The target was the 16S rRNA guanine-966 N2-methyltransferase RsmD from a Rhodospirillaceae bacterium, an enzyme that methylates one guanine of the small ribosomal subunit's RNA. The sequence used may be only one domain of it. The structures and the binding outcomes described here were all computed; none was measured.

Target sequence: MRIVAGANRGAKIITSESRELRPTSDRVRESLFNILDGGRYPNPYRNKLVIDAFAGTGALGLEAISRGASHVIFLEQAVTSLKVLFQNIRSINAQDITTVITGDATQFGQPSYERAGLVMLDPPYESQMGISCIKALKNNGWIGPDTLIVLEHSSKEKVCNPEWIKILDNRRYGSSHLTFMHEMA

Starting design, a 69-residue minibinder: MSLEFMKRAVKAFVENGYTEEDARFLLRMMARTSLGIPGPGEYPEEAKEQAEELAKELMELFLELKAQQ

Folding the sequences together gives this model.
């Protein structure tokens, strides 16, 4: 698995044999960032704060860094995943522009002045953990009117979004979907 | 996040073969998270100082446990 584009294009992303590390494929990640760059969403990540929730290997957040995000916050709880994530952060020398939160989103503090431009979530399938994380991030002030939210989920899941979220788009990639969401105006 | 939870995480970092560099980075991030200052931004100097002291305490524990292996 490799970073697809940007300053770190071609850098290897270490994966684990652990079933807890289920990285998005290079193809799905490339397609996601083509959509993000395609003009439909006004600059969700370049020179902005990005959150990679359920980070795993960090593939999503590291791609954002390579393509010009100013800072990425990774959420990850599993000790074995944290080791892999940090090895990948270090492999592209991104330590100074990354934050790793070693718990769930309810353990986030509040931002002092910057909300996320982009929140990407790849939770365990059928767990409802993605929606719970989105709620926690909103409650703590990380999600605002200009935040784009991208949820990866199985094709078999129905997204049960809260009333304050509008679904903007849904893209299918085999057995997975990417659902694009925004705070309701 | 309690101090006891953070100490258990330190033990897990040792058991999973973390380097000193990796542990220092993650323990600093863990300490900042516990004090409500996890990300980029401007925070009170007192909170930053408290996080640095906590990270130092956790790192000392990491080094002690690593030396016992």
């Amino acid at each position: 698995m490799r970073i697809v584009a940007g300053a770190n294009r071609g850098a290897k992303i270490i994966t684990s044999e652990s079933r807890e590390l289920r990285p998005t494929s290079d193809r799905v990640r490339e397609s996601l960032f083509n959509i993000l760059d395609g003009g439909r969403y006004p600059n969700p990540y370049r020179n902005k704060l990005v959150i990679d929730a359920f980070a795993g290997t960090g593939a999503l957040g590291l791609e954002a860094i390579s393509r010009g995000a100013s800072h990425v916050i990774f959420l990850e709880q599993a000790v074995t995943s944290l080791k892999v994530l940090f090895q990948n952060i270090r492999s592209i020398n991104a330590q100074d522009i990354t934050t790793v939160i070693t718990g769930d989103a309810t353990q986030f503090g509040q931002p002092s002045y910057e909300r996320a431009g982009l929140v990407m979530l790849d939770p365990p399938y059928e767990s409802q953990m993605g929606i719970s994380c989105i709620k926690a991030l909103k409650n703590n002030g990380w999600i605002g009117p200009d935040t784009l939210i991208v949820l990866e989920h199985s094709s078999k899941e129905k997204v049960c979004n809260p009333e304050w979220i509008k679904i903007l788009d849904n893209r299918r990639y085999g057995s997975s979907h990417l659902t694009f969401m925004h705070e309701m105006a | 996040m309690s101090l006891e939870f953070m100490k258990r995480a330190v033990k897990a970092f040792v058991e999973n073969g973390y380097t000193e560099e990796d542990a220092r980075f993650l323990l600093r991030m863990m300490a900042r998270t516990s004090l409500g200052i996890p990300g980029p931004g401007e925070y009170p100097e007192e909170a930053k100082e408290q996080a640095e002291e906590l990270a130092k305490e956790l790192m000392e524990l990491f080094l002690e446990l690593k030396a016992q292996q």

The starting design was modelled against a target helix running from V79 to R90 and a neighboring strand, T98 to T102. Its first helix laid A12, F13 and N16 against the target's V79, and Y18, in the loop that followed, hydrogen-bonded to the backbone of V79 and K83. On its second helix, E21 and D22 formed salt bridges with the target's R90, while F25, L26, M29 and M30 covered F86, Q95 and the strand. A loop carrying P38, P40 and E42 reached the target's L49, H71, I101, G109 and S112. The third helix made little steady contact.

## Design 1: Q50K

This substitution sat on the binder's third helix, where Q50 had no steady contact with the target. Swap in Q50K and the binder was predicted to end up binding just like the running best, which at this point was the starting design. K50 found no steady partner either, so a change of charge here probably had little to act on. The substitution was not kept.

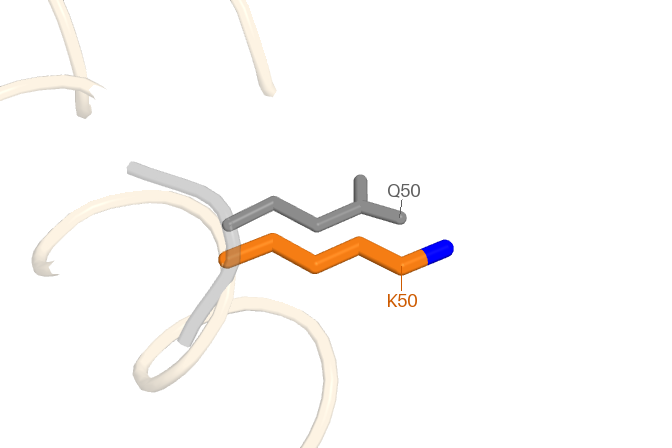
Close-up of Q50K, with no target residue near enough to be drawn; the old side chain is gray, the new one orange, and target residues in these close-ups are blue. Each close-up shows one of several predicted models, with close polar atoms joined by dashes; the discussion ignores those that don't recur across predictions.

## Design 2: L26M and M30E

Both positions were on the second helix, facing the target strand: L26 packed against V100 and M30 against T102. Predicted affinity after L26M and M30E stood below that of the running best, and both were dropped. The model could not place the variant reliably, so there were no new contacts to read. Glutamate's charge may have suited the spot by T102 poorly, but the pair was never separated.

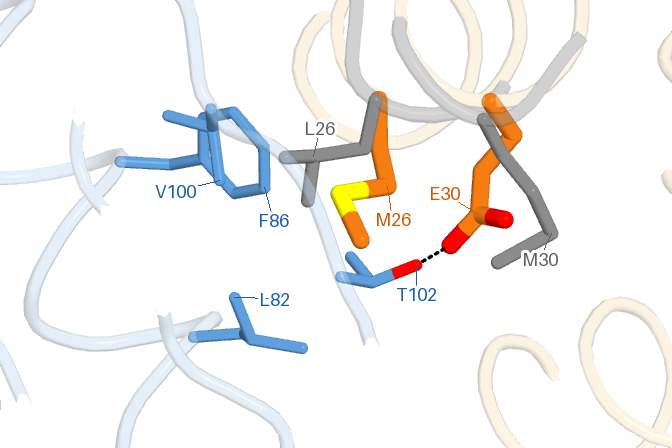
Close-up of L26M and M30E, with the target's L82, F86, V100 and T102.

## Design 3: G41S

G41 lay in the binder's loop, only grazing the target's S112 and Y113. Taken alone, the G41S variant may well bind the target less tightly than the running best, according to the prediction, and the glycine stayed. No dependable pose came with it. Serine is less flexible than glycine, and the loop may have needed that freedom.

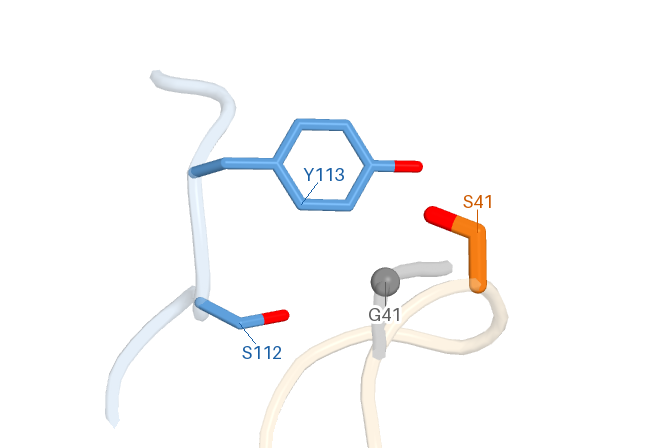
Close-up of G41S, laid onto the earlier design's pose, with the target's S112 and Y113.

## Design 4: G17Y

G17 sat in the turn between the first two helices, in slight contact with the target's K83. Following G17Y, this binder was predicted to bind the target as tightly as the running best. The substitution was not carried forward. Y17 could not be positioned with confidence, so the contacts do not show how the turn absorbed so large a side chain.

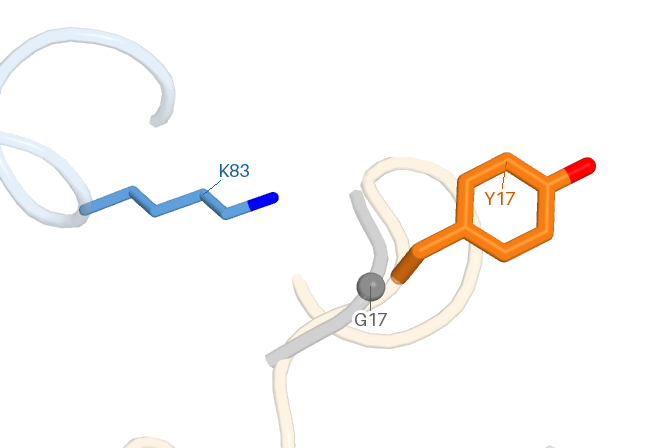
Close-up of G17Y, with the target's K83.

## Design 5: A12G, Y18G and P40D

Three contact points changed together. A12 packed on the target's V79; Y18 packed on V79 and K83 and hydrogen-bonded to the backbone of both; P40 packed on L49 and H71. After the three substitutions, the predicted affinity for the target was lower, and all were discarded. The pose was unreliable. Losing the tyrosine's ring and hydroxyl is a likely contributor, though the result cannot be divided among the three.

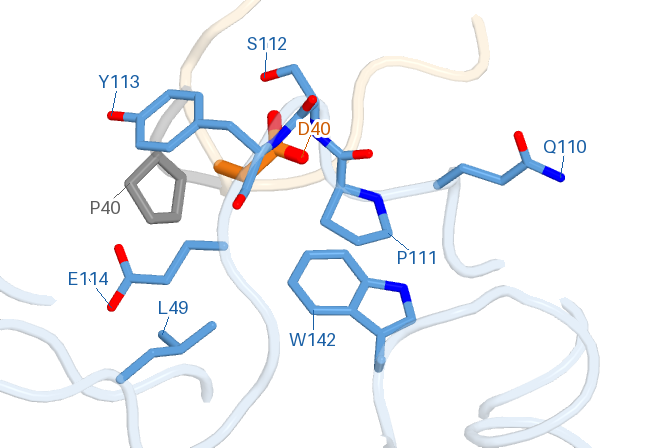
Close-up of P40D, laid onto the earlier design's pose, with the target's L49, Q110, P111, S112, Y113, E114 and W142.

## Design 6: M30P

Here M30, packed against the target's T102 from the second helix, was changed by itself. Swap in M30P and the binder ended up, by prediction, a weaker binder; the methionine was retained. No trustworthy contacts emerged for P30. Proline tends to break helices, which probably disturbed the residues around it as well.

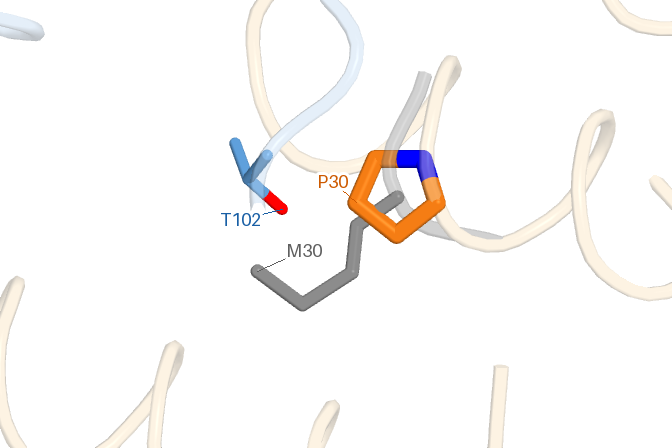
Close-up of M30P, with the target's T102.

## Design 7: G41I

This substitution returned to the loop glycine that skimmed the target's S112 and Y113, now with a bulky, greasy side chain. Predicted affinity after G41I stood below that of the running best, so G41 remained. Again the pose was uncertain. Like serine, isoleucine gives up glycine's flexibility, and that may be the shared problem.

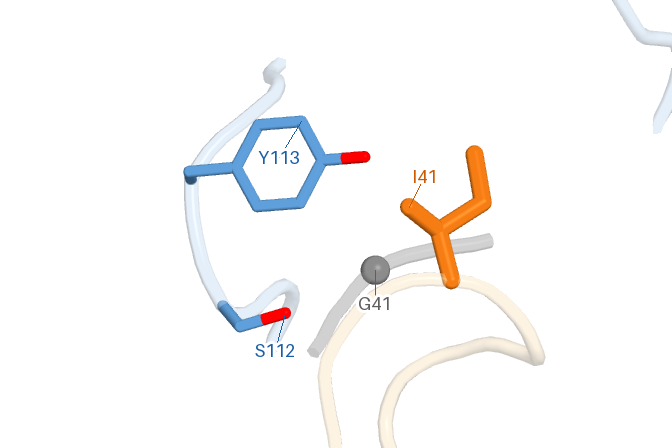
Close-up of G41I, laid onto the earlier design's pose, with the target's S112 and Y113.

## Design 8: A9M

A9 was on the first helix, one turn before F13, and made no steady contact with the target. Taken alone, the A9M variant may well bind the target more tightly than the running best, the prediction indicated, and it became the new running best. M9 now packed on the target's V79. The longer hydrophobic side chain probably reached a surface that alanine was too short to cover.

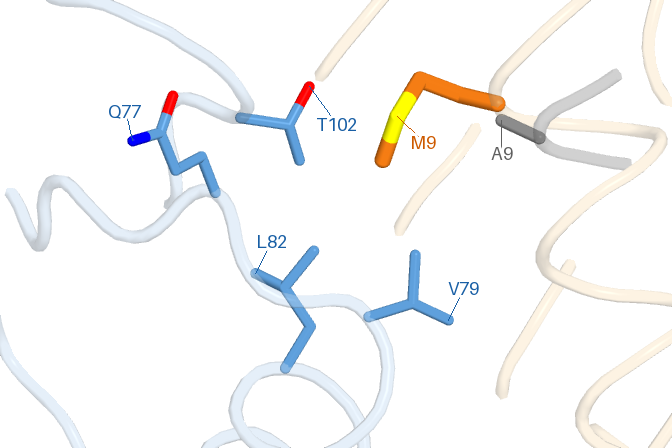
Close-up of A9M, with the target's Q77, V79, L82 and T102.

## Design 9: F5Y and P40G

F5, near the start of the first helix, made only light contact with the target's T102, while P40 packed on H71. Following F5Y and P40G, this binder was predicted to bind the target less tightly, and neither was kept. Y5 did gain ground, packing on T102 and G103 and hydrogen-bonding to the backbone of G103, and P38 moved onto Y113. G40, however, kept only faint contact with H71 and Y113. That lost packing may have outweighed the gains, though the two substitutions were not tested apart.

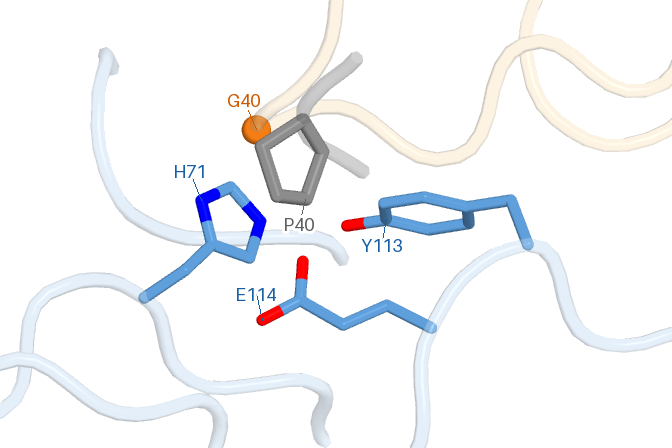
Close-up of P40G, with the target's H71, Y113 and E114.

## Design 10: F5Y, E21Y and E53K

F5Y was tried again, with P40 intact. E21 held a salt bridge to the target's R90, and E53, on the third helix, had no steady contact. After these three substitutions, the predicted affinity for the target was higher, and all three were carried forward. Y5 hydrogen-bonded to the backbone of T102, Y21 packed on F86 and R90, and K53 still touched nothing steadily. Elsewhere, Y18 gained packing on L82, and P38's backbone hydrogen-bonded to T99. The new tyrosine contacts may have helped, but no single change can claim the gain.

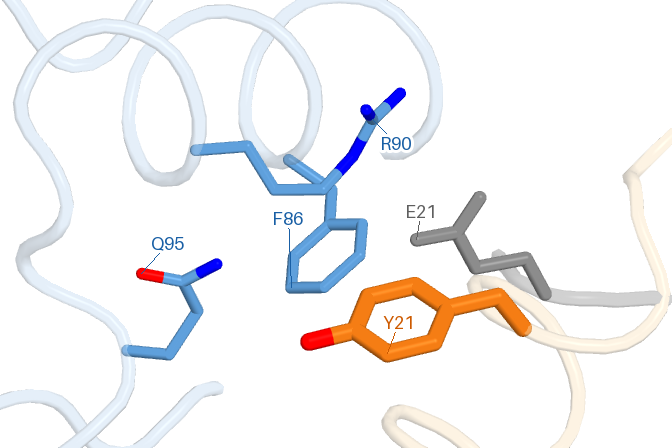
Close-up of E21Y, with the target's F86, R90 and Q95.

## Design 11: M29Q

M29 packed on the target's T99 from the second helix. Swap in M29Q and the binder was predicted to end up a stronger binder, making this the new running best. Q29 kept the packing on T99 and added a side-chain hydrogen bond to the backbone of V100. P38 gained packing on I101 but lost its backbone hydrogen bond to T99. Glutamine's polar end probably suited the exposed strand backbone, which methionine could not hydrogen-bond in this way.

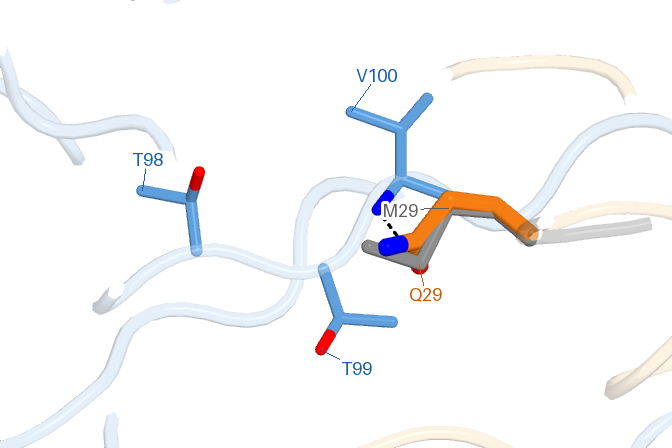
Close-up of M29Q, with the target's T98, T99 and V100.

## Design 12: D22E

D22 packed on the target's F86 and formed a salt bridge with R90. Predicted affinity after D22E stood above that of the running best, and the glutamate was carried forward. E22 packed on K83 and F86, exchanged the R90 salt bridge for one with K83, and hydrogen-bonded to Q87. Nearby, Y21 gained a hydrogen bond to Q95, F25 packed on Q95, and the backbone hydrogen bond to K83 passed from N16 to G17. The extra length of glutamate likely let the same charge reach more partners.

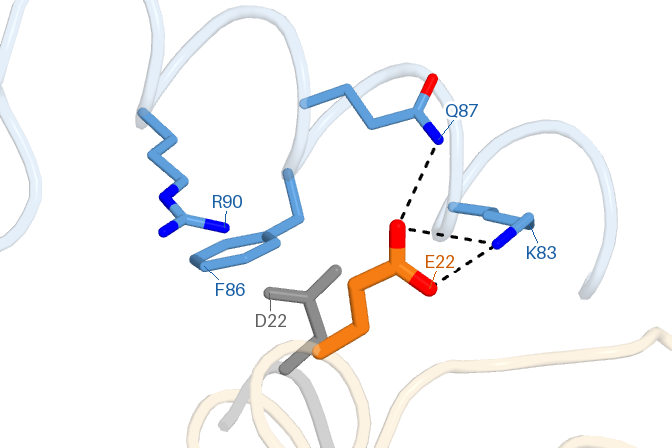
Close-up of D22E, with the target's K83, F86, Q87 and R90.

## Design 13: E22L and Q29M

Both substitutions fell on the second helix. E22 held the contacts just described with the target's K83, F86 and Q87; Q29 packed on T99 and hydrogen-bonded to the backbone of V100. Taken alone, the E22L, Q29M variant may well bind the target far less tightly than the running best, by prediction, and both were rejected. It had no reliable pose. Leucine cannot pair with K83's charge, and methionine lacks glutamine's polar group; either loss, or both, could lie behind the large drop.

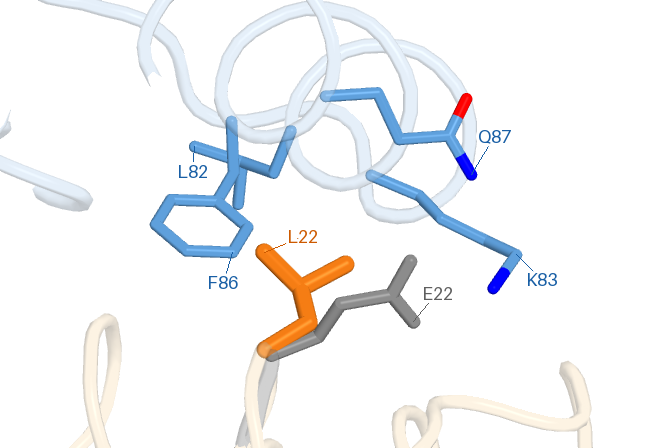
Close-up of E22L, laid onto the earlier design's pose, with the target's L82, K83, F86 and Q87.

## Design 14: Y5F

Y5 hydrogen-bonded to the backbone of the target's T102, and this substitution removed only its hydroxyl. Following Y5F, this binder was predicted to bind the target as tightly as the running best, which kept Y5. F5 merely brushed T102, while M9 picked up packing on the same residue. That new packing may have made up for the lost hydrogen bond.

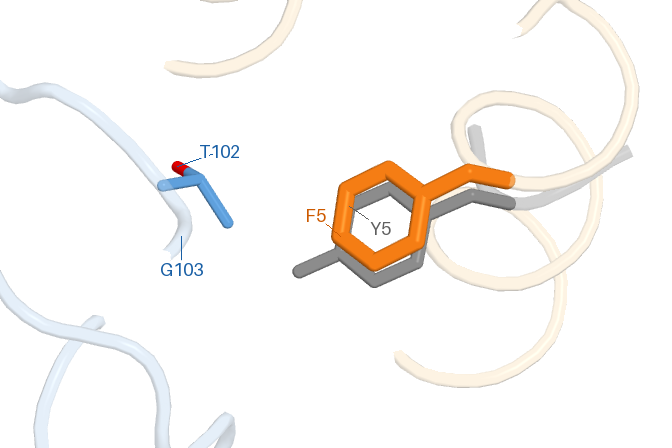
Close-up of Y5F, with the target's T102 and G103.

## Design 15: M9Y and Y21E

M9 packed on the target's V79. Y21 packed on F86 and R90 and hydrogen-bonded to Q95; Y21E restored the original residue. After M9Y and Y21E, the predicted affinity for the target was higher, and both were carried forward. Y9 packed on V79, L82 and T102 and hydrogen-bonded to the backbone of Q77. E21 packed on F86 and regained its salt bridge with R90, while F25 added packing on V100. A broad aromatic ring at 9 and a charge opposite R90 are both plausible reasons, not separable here.

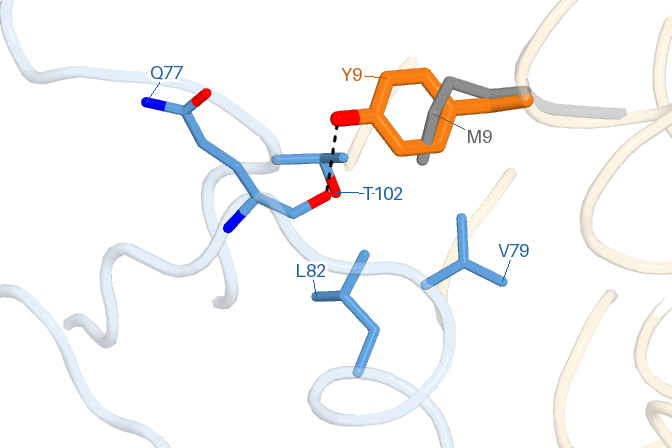
Close-up of M9Y, with the target's Q77, V79, L82 and T102.

## Design 16: F13L and E22V

F13 packed on the target's V79 and L82, and E22 still engaged K83, F86 and Q87. Swap in F13L and E22V and the binder ended up, in the prediction, a much weaker binder; neither was kept. L13 just grazed V79, and V22 kept only its packing on F86. N16's backbone hydrogen bond to K83 returned, but M30 lost T102. The smaller side chain at 13 and the missing charge at 22 probably both cost something, in unknown shares.

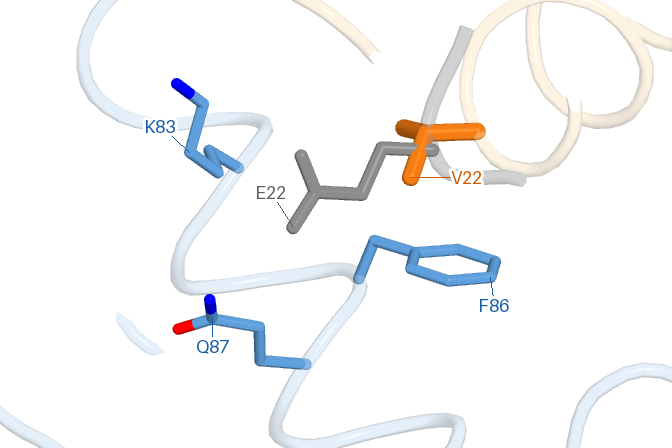
Close-up of E22V, with the target's K83, F86 and Q87.

## The best design and what the target wants

The overall best was the design that introduced M9Y and Y21E. It differed from the start by F5Y, A9Y, D22E, M29Q and E53K, and was predicted to bind far better, through a confidently modelled interface.

Final design: MSLEYMKRYVKAFVENGYTEEEARFLLRQMARTSLGIPGPGEYPEEAKEQAEKLAKELMELFLELKAQQ

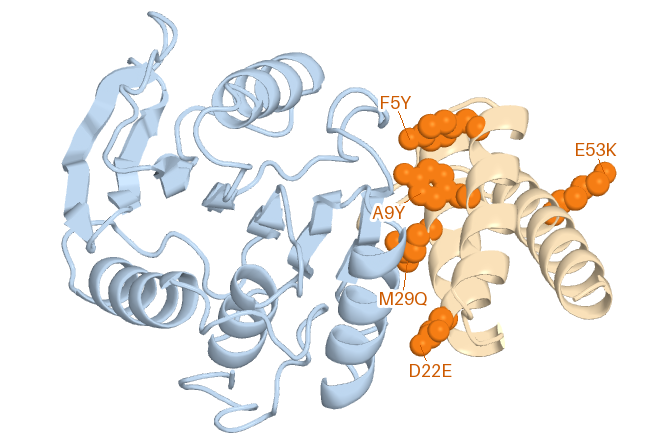
The whole final complex, with the target pale blue, the binder pale orange, and the side chains that differ from the start shown as orange spheres.

The predictions favored a binder whose first two helices cover the target's V79-to-R90 helix and the strand beside it. On the first helix, position 9 wanted a large side chain that could reach V79: methionine improved on alanine by itself, and tyrosine came with a further gain, though alongside Y21E. F13 looked worth keeping for its packing on V79 and L82, but leucine was tried there only together with E22V. Position 5 tolerated either phenylalanine or tyrosine.

On the second helix, position 22 favored an acid long enough to reach K83 and Q87. Glutamate beat aspartate in a direct comparison, and both variants with a hydrophobic residue there fell far behind, each with a second change. Position 29 favored glutamine, which can pack on T99 and hydrogen-bond to the V100 backbone. M30 suited the spot near T102; proline there was harmful alone, and glutamate appeared in a weaker pair. Position 21 stayed unsettled, since tyrosine and glutamate each arrived in an improved combination.

In the loops, G41 was best left as glycine, since serine and isoleucine each weakened the prediction. P40 and Y18 deserve caution: replacing them coincided with losses, but never in isolation. Position 50, away from the interface, offered little to gain from a change of charge. Above all, the predictions advise against giving up the acid facing K83, putting proline at position 30, or adding a side chain at G41.